Reshaping a minibinder against an IS200-like transposase domain

The surface this binder covers is built around a few β-strands, edged by loops that carry a tryptophan and a histidine, with helices alongside. It belongs to a transposase IS200-like domain-containing protein from Bacteroidota. The binder is a 93-residue helical minibinder that meets it mainly with helices 1, 4 and 5.

Target sequence: MSEKYKIRSKAHMYFVTSTIVGWIDLFTRTVYREILVDSFRYAQQKKGLNVYAWVIMTNHFHAILSNEVEPLNKTLQHLKAHTSKELVNAVKSVKESRRDWLLDKFSFEAQRTQRGKKYKVWQDGLHPIELAYHDNNWIDQKLTYIHANPVKAGFVSEPEHYLYSSAIDYAGGKGLLDVEVIL

Starting binder: NEESEDAYIRDFAKEFGADDPETEEEIAELLRQLIEALKNGDVASAVEYLRELFKKTGKIDAESVLNLVFALTDQDDEAIIRIFREVFEEAEQ

Computed backbone of the complex, before any changes:
Amino acid sequence: MSEKYKIRSKAHMYFVTSTIVGWIDLFTRTVYREILVDSFRYAQQKKGLNVYAWVIMTNHFHAILSNEVEPLNKTLQHLKAHTSKELVNAVKSVKESRRDWLLDKFSFEAQRTQRGKKYKVWQDGLHPIELAYHDNNWIDQKLTYIHANPVKAGFVSEPEHYLYSSAIDYAGGKGLLDVEVIL
Amino acid sequence: NEESEDAYIRDFAKEFGADDPETEEEIAELLRQLIEALKNGDVASAVEYLRELFKKTGKIDAESVLNLVFALTDQDDEAIIRIFREVFEEAEQ
Repeated sequence: MSEKYKIRSKAHMYFVTSTIVGWIDLFTRTVYREILVDSFRYAQQKKGLNVYAWVIMTNHFHAILSNEVEPLNKTLQHLKAHTSKELVNAVKSVKESRRDWLLDKFSFEAQRTQRGKKYKVWQDGLHPIELAYHDNNWIDQKLTYIHANPVKAGFVSEPEHYLYSSAIDYAGGKGLLDVEVIL
Repeated sequence: NEESEDAYIRDFAKEFGADDPETEEEIAELLRQLIEALKNGDVASAVEYLRELFKKTGKIDAESVLNLVFALTDQDDEAIIRIFREVFEEAEQ
């Protein structure tokens, strides 16, 4: 008998978007998408991150997240710092025709922020939007929105055909992350 | 619902309004206009409201506005990103 998700605890779910600097389509290549997936998986295993929905688009991701172990902003700050380092390392080490251009863009953005970092990968800003009103219609709308993105972008004909989202989990399959399916 | 949506808009405006009620109300009104233009597919108006929003203060970042827009609307990601790129890449001239 499956245990249903506890609807009464949804008050701490957040809608999150993060975008690559310069609107650069970094995630068109699998090697970079896998770095992000690995970092979400690490946060699930080690930092108390709960993932209810996610999608990786070409220059940004969306997710519906919670964390009852530590503040979500702390988890996301660490995730973005770690992925920034790993993404730059990958750009330097893989066969990447855009390598010099990407590193120049990331370096330029770092100089603009005066933070002492050599490279900047993610746009500034961390403003999760709490889904606090317990409006099941709003949560369902955002789930549908997240899963429909790859279809609207023309990547796939059905949401669950896209490997880099939670649509597979909501269709009864098993995707790349451990998803807390909302019933 | 529209009342809940406006609460998020007012909270955003208060965070970025530098404790100045006039600036807070101007940000809130521009956000209301931006959200409405996006929902109606009015790209030209959305671009103008977004430009005006970032003129109000140098403290509002694109990512914060983008996340609010994605939370409060169901518009196509590519359409929204294209509008934001137009405004921000323009400023990099």

All structures here, and all verdicts on whether a mutation strengthens, weakens or maintains binding, come from computation rather than measurement. Mutations are always in the binder, and each mutant is compared with the parent, the best design up to that point.

Ala71→Lys + Ile81→Trp is predicted to be very harmful. In the parent, Ala71 on helix 4 sits against the target's Phe15 and Ile129, while Ile81 on helix 5 rests on its Trp23. The mutant cannot be placed on the target with confidence. A long, charged lysine may suit that greasy spot poorly, though the bulky tryptophan could also be responsible.

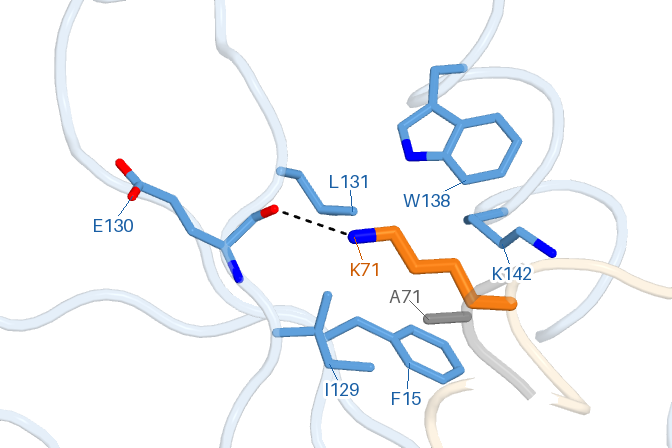
Ala71→Lys near the target's Phe15, Ile129 and Trp138, with the old side chain in gray, the new one in orange and target residues in blue. The close-ups each come from a single predicted structure, whose polar contacts are dashed; the text goes by what most predictions agree on, which may be fewer bonds.

Ala7→Lys + Leu66→Ile + Glu89→Asp is expected to hurt. Positions 7 and 89 hardly reach the target, and Ile66 lies against the target's Trp23 as leucine did. Elsewhere, the binder's Phe16 and Ser64 leave the target's His127, and its Glu63 loses a hydrogen bond to target Thr19. A small shift in seating may be the cause.

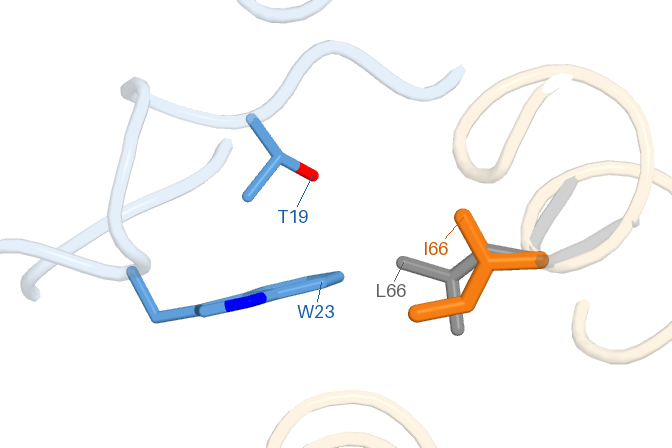
Leu66→Ile beside the target's Thr19 and Trp23.

Thr73→Glu + Glu89→His is computed to be strongly unfavorable. Thr73, in the loop after helix 4, hydrogen-bonds through its backbone to the target's Lys142, and Glu89 only grazes the target's Gly22 and Trp23. No reliable binding arrangement emerges for the mutant, and the old contacts do not explain why.

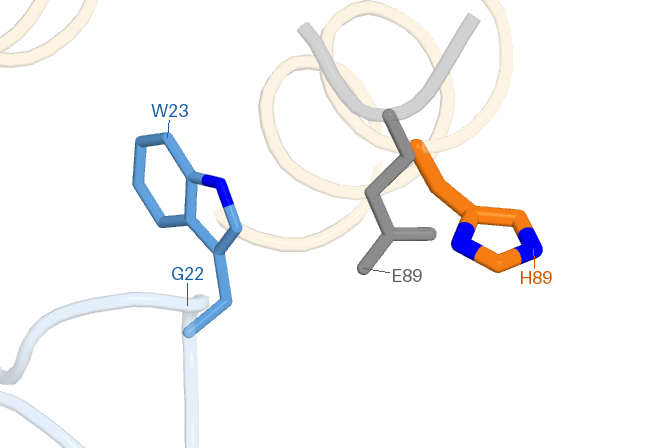
Glu89→His near the target's Gly22 and Trp23, with the mutant overlaid on the parent's pose.

Phe70→Tyr + Asp74→Thr is predicted to be harmless, but no better. Tyrosine keeps the aromatic ring on helix 4 nestled among the target's Phe15, Thr17, His62 and Tyr145. In the following loop, Thr74 gives up the salt bridge to target Lys142 and touches Gln141 instead, suggesting that this charge pair is dispensable.

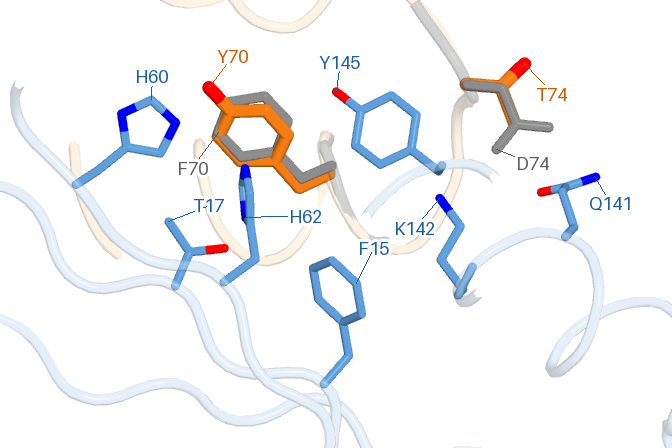
Phe70→Tyr + Asp74→Thr among the target's Phe15, Thr17, His62, Gln141, Lys142 and Tyr145.

Glu63→Asp + Asp74→Ser + Ile81→Ser is expected to make little difference. On helix 4, the shorter Asp63 still hydrogen-bonds to the target's Thr19 and adds a bond to its Gln123. Ser74 drops the salt bridge, and Ser81 nearly loses touch with target Trp23. The binder's Phe88 now meets that tryptophan, which may compensate.

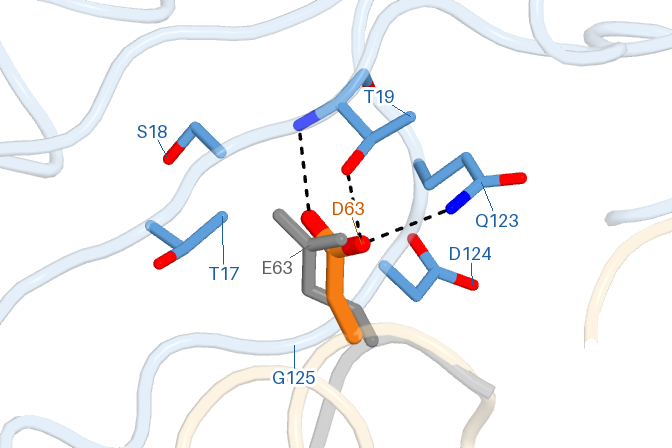
Glu63→Asp beside the target's Ser18, Thr19, Gln123 and Gly125.

Asp61→Glu + Phe88→Asp is predicted to be helpful. Asp61, just before helix 4, only brushed the target's Asp124 and Gly125, whereas the longer glutamate lies against both. Phe88 on helix 5 had no stable contact in the parent, but Asp88 touches the target's Trp23 and hydrogen-bonds to it. A tryptophan's ring NH is a natural partner for a carboxylate. Either mutation could account for the gain, and both pass into the new parent.

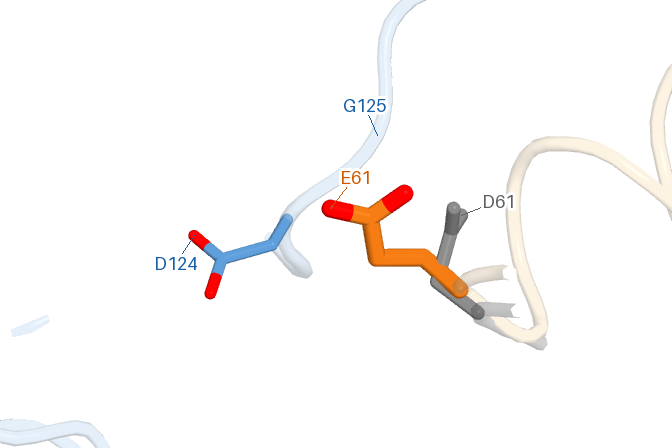
Asp61→Glu next to the target's Asp124 and Gly125.

Glu15→Arg + Ala18→Asp + Ile81→Met is computed to be favorable. Arg15 on helix 1 keeps glutamate's hydrogen bond to the target's His127 and also lies against that residue. Loop position 18 stays clear of the target, and flexible Met81 covers the target's Trp23 and His60 as isoleucine did. The binder's Ala62 also gains contact with Trp23, and its Ser64 bonds to the backbone of target Gly125. The benefit may lie in this overall fit, and all three mutations are carried forward.

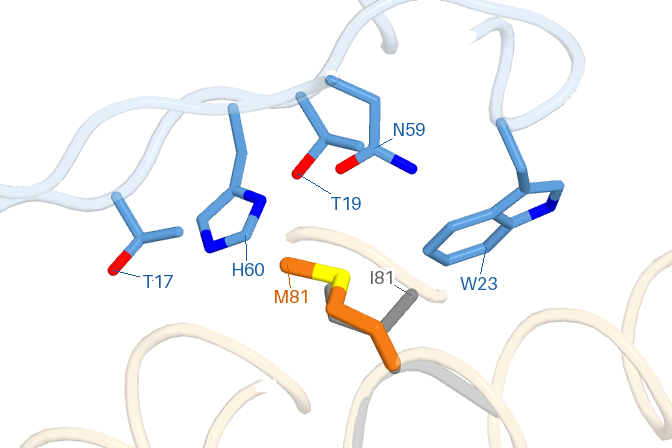
Ile81→Met near the target's Trp23 and His60.

Arg15→Leu + Asn67→Val + Arg85→Tyr is expected to hurt. Leu15 largely lets go of the target's His127, while Tyr85 stays on its Trp23. In the middle of helix 4, Val67 touches more of the target, including Phe15, Val16 and Ile129, but cannot make asparagine's hydrogen bond to the backbone of target Thr17. Covering a polar backbone group without bonding to it is often costly, and may be here.

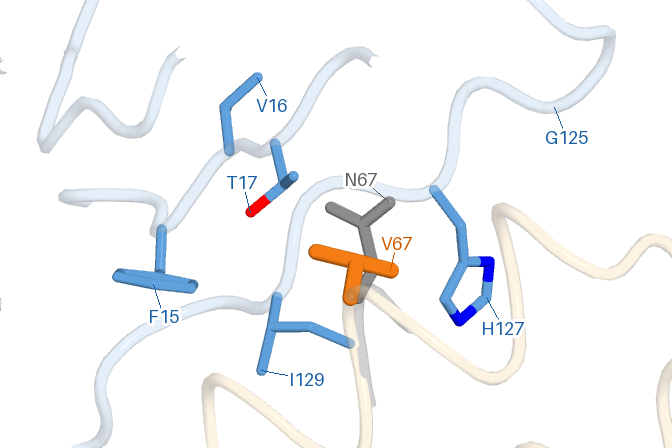
Asn67→Val against the target's Phe15, Val16, Thr17, His127 and Ile129.

With Arg15→Phe + Asn67→Ile + Leu72→Val, the change is predicted to be harmful. Phe15 rests on the target's His127 without a hydrogen bond, and Ile67 likewise touches target Thr17 without bonding to it. At the end of helix 4, the shorter Val72 scarcely reaches the target's Trp138, which leucine lay against. Any of these losses could contribute.

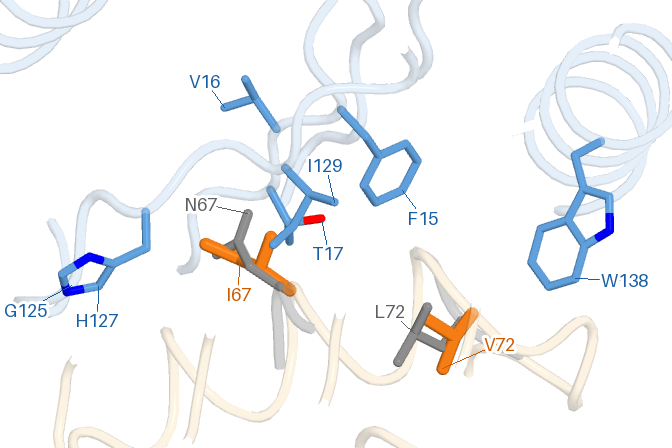
Asn67→Ile + Leu72→Val near the target's Thr17, His127 and Trp138.

Arg15→His + Glu78→Lys + Arg85→Lys is computed to be about neutral, so the parent stays. His15 remains against the target's His127 but loses the hydrogen bond, which therefore seems optional. On helix 5, position 78 goes from marginal contact to none that lasts, and Lys85 leans on target Trp23 much as arginine did.

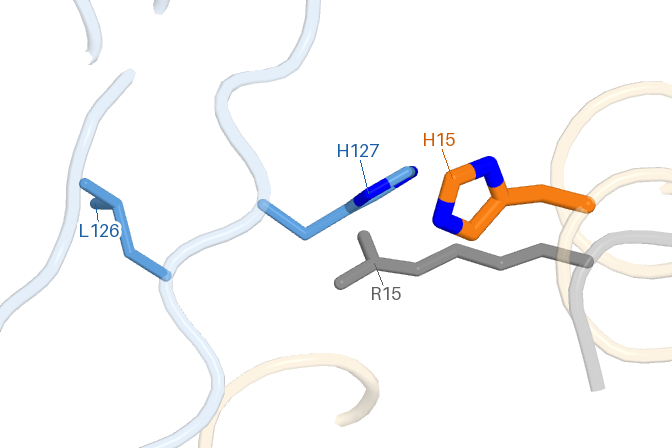
Arg15→His beside the target's Leu126 and His127.

Leu66→Lys + Leu72→Thr is computed to be unfavorable. Lys66 stays on the target's Trp23 and adds hydrogen bonds to its Thr19 and Gln123, while Thr72 falls almost out of reach of its Trp138. The new bonds may not repay the cost of putting a charge in leucine's place, or the lost hydrophobic contact at position 72 may dominate.

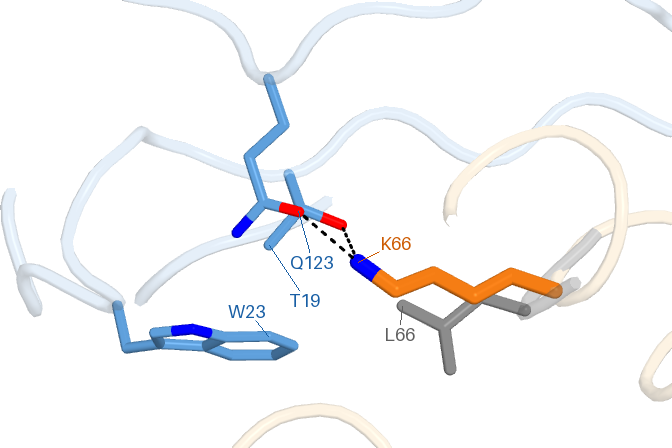
Leu66→Lys among the target's Thr19, Trp23 and Gln123.

Arg15→Asn + Glu61→Thr is predicted to be harmless, without improving on the parent. Both shorter side chains draw back, Asn15 from the target's His127 and Thr61 from its Asp124 and Gly125. Neither contact appears essential, although new links from the binder's Ser4 and Tyr8 to target Tyr133 may offset their loss.

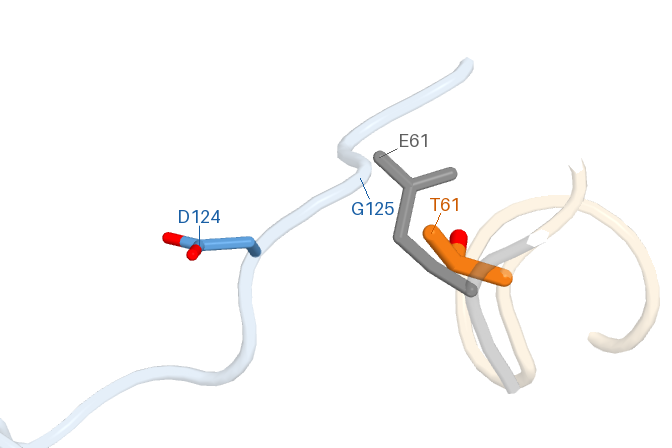
Glu61→Thr next to the target's Asp124 and Gly125.

Tyr8→Trp + Asp77→Leu is expected to hurt badly. On helix 1, Trp8 keeps contact with the target's Ile129 but loses tyrosine's hydrogen bond to the Glu130 backbone and its contact with Trp138. On helix 5, Asp77 was hydrogen-bonded to the target's His60, His62 and Tyr145. Leucine touches His62 and Ile146 there but can make none of those bonds, a plausible source of the damage.

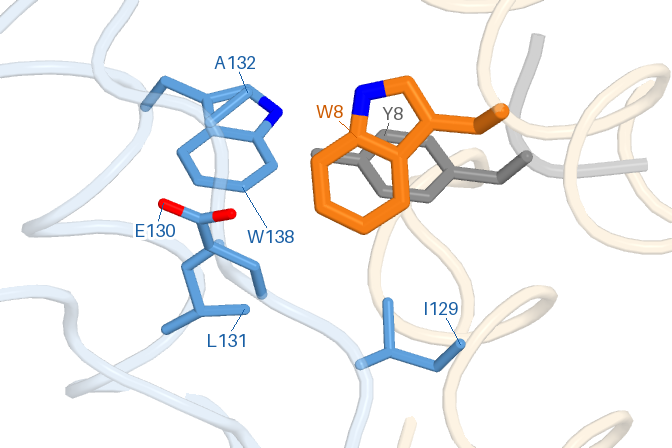
Tyr8→Trp near the target's Ile129, Glu130, Leu131, Ala132 and Trp138.

Leu66→Tyr + Ala71→Val + Asp77→Glu is predicted to be very harmful. Tyr66 leaves the target's Trp23 for its Thr17 and His62, and Val71 expands from target Ile129 onto Phe15, Leu131 and Trp138. Glu77 still bonds to the target's His60 and His62. Contacts remain plentiful and do not explain the result, though three larger side chains may simply crowd a close fit.

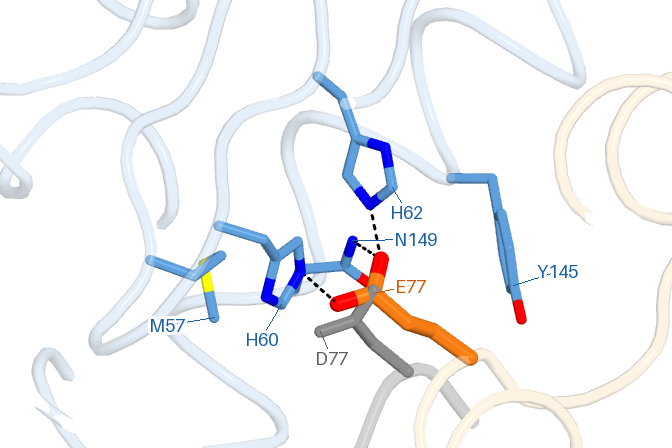
Asp77→Glu among the target's His60, His62, Tyr145 and Asn149.

Tyr8→Val + Arg15→Leu + Glu92→Leu is expected to leave binding about as it is, and is not kept. Val8 retains only the target's Trp138, and Leu15 just skims its His127. At the end of helix 5, Leu92 trades a salt bridge with target Arg112 for simple contact and removes a like charge near target Glu109. The tolerance at positions 8 and 15 points toward Asp77→Leu and Asn67→Val as likelier causes of the earlier setbacks, without proving it.

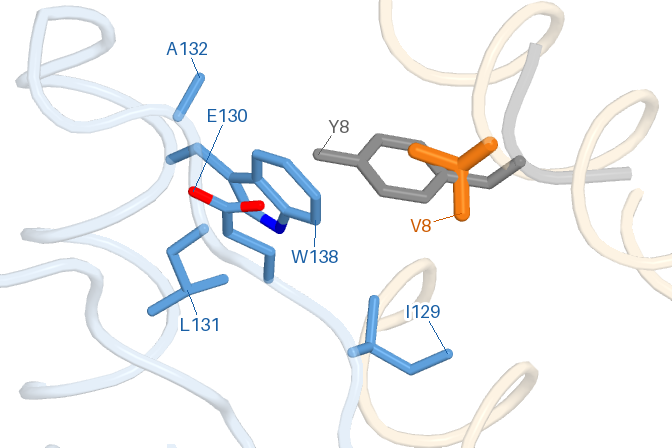
Tyr8→Val near the target's Ile129, Glu130 and Trp138.

Ala62→Asp + Leu72→Thr is computed to be strongly unfavorable. At opposite ends of helix 4, Ala62 lay against the target's Trp23 and Leu72 against its Trp138, and both replacements nearly lose these contacts. The binder's Glu63 also stops resting on target Thr19 and Gln123. Polar residues at both ends may loosen the whole helix.

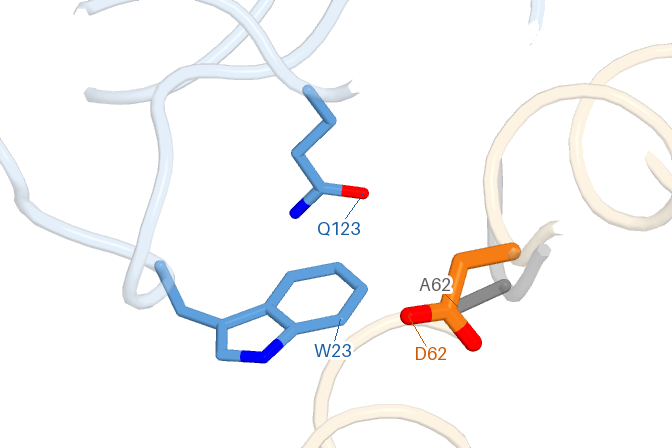
Ala62→Asp beside the target's Trp23 and Gln123.

Glu63→Arg + Ser64→Arg is expected to hurt severely. Glu63 fitted among the target's Ser18, Thr19 and Gln123 to Gly125, hydrogen-bonding to Thr19. Arg63 abandons that site and ends up near the like charge of target Arg112. Arg64 loses serine's bond to the target's Gly125 backbone and its contact with His127. This close-fitting stretch probably cannot take two long, positive side chains.

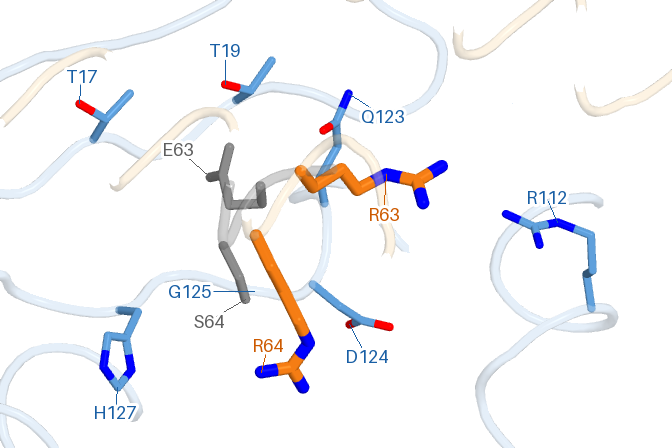
Glu63→Arg + Ser64→Arg near the target's Thr19, Arg112, Gly125 and His127.

Ser4→Glu + Asn67→Leu + Glu89→Arg is predicted to be harmful. Glu4 on helix 1 brings a negative charge near the target's Asp135, where serine had no lasting contact, and Arg89 stays off the target. Leu67, like valine before it, spreads over the target's Phe15, Val16 and Ile129 but forfeits the bond to its Thr17 backbone. That recurring loss is a likely contributor, perhaps alongside the new repulsion.

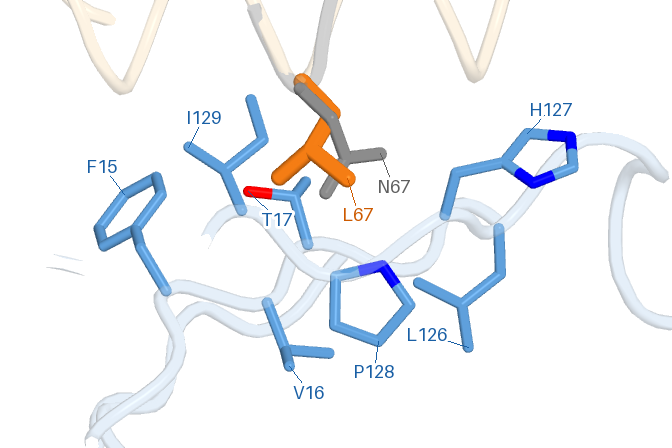
Asn67→Leu against the target's Phe15, Val16, Thr17, His127 and Ile129.

The best design overall carries Glu15→Arg + Ala18→Asp + Asp61→Glu + Ile81→Met + Phe88→Asp. It is predicted to bind far better than the starting design, and its interface is modelled with confidence.

Final binder: NEESEDAYIRDFAKRFGDDDPETEEEIAELLRQLIEALKNGDVASAVEYLRELFKKTGKIEAESVLNLVFALTDQDDEAIMRIFREVDEEAEQ

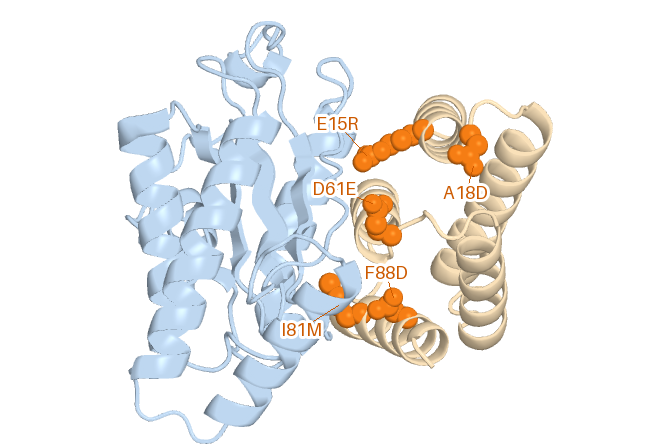
The final complex, with the target in pale blue, the binder in pale orange and the side chains that differ from the start as orange spheres.

Because mutations always came in groups, what this target wants from a binder has to be inferred from patterns. The predictions favor a closely seated helix 4, with an acidic residue at 63 bonding to target Thr19, a small serine at 64, and asparagine at 67 bonding to the target's Thr17 backbone. They favor an aromatic ring at 70, alanine at 71, and leucine at 72 reaching target Trp138. On helix 5, they favor aspartate at 77, facing the target's His60, His62 and Tyr145.

Around the target's Trp23, the preferred arrangement combines the binder's Ala62, Leu66, Met81 and Phe84 with a hydrogen bond from Asp88. Position 15 accepts varied side chains, and positions 8, 61, 74, 85 and 92 each tolerate some change. The predictions argue against hydrophobic replacements at 67 or 77, shorter side chains at 72, larger ones at 71, a charge at 62, replacing Leu66, and paired arginines at 63 and 64, even where the new side chain touches more of the target.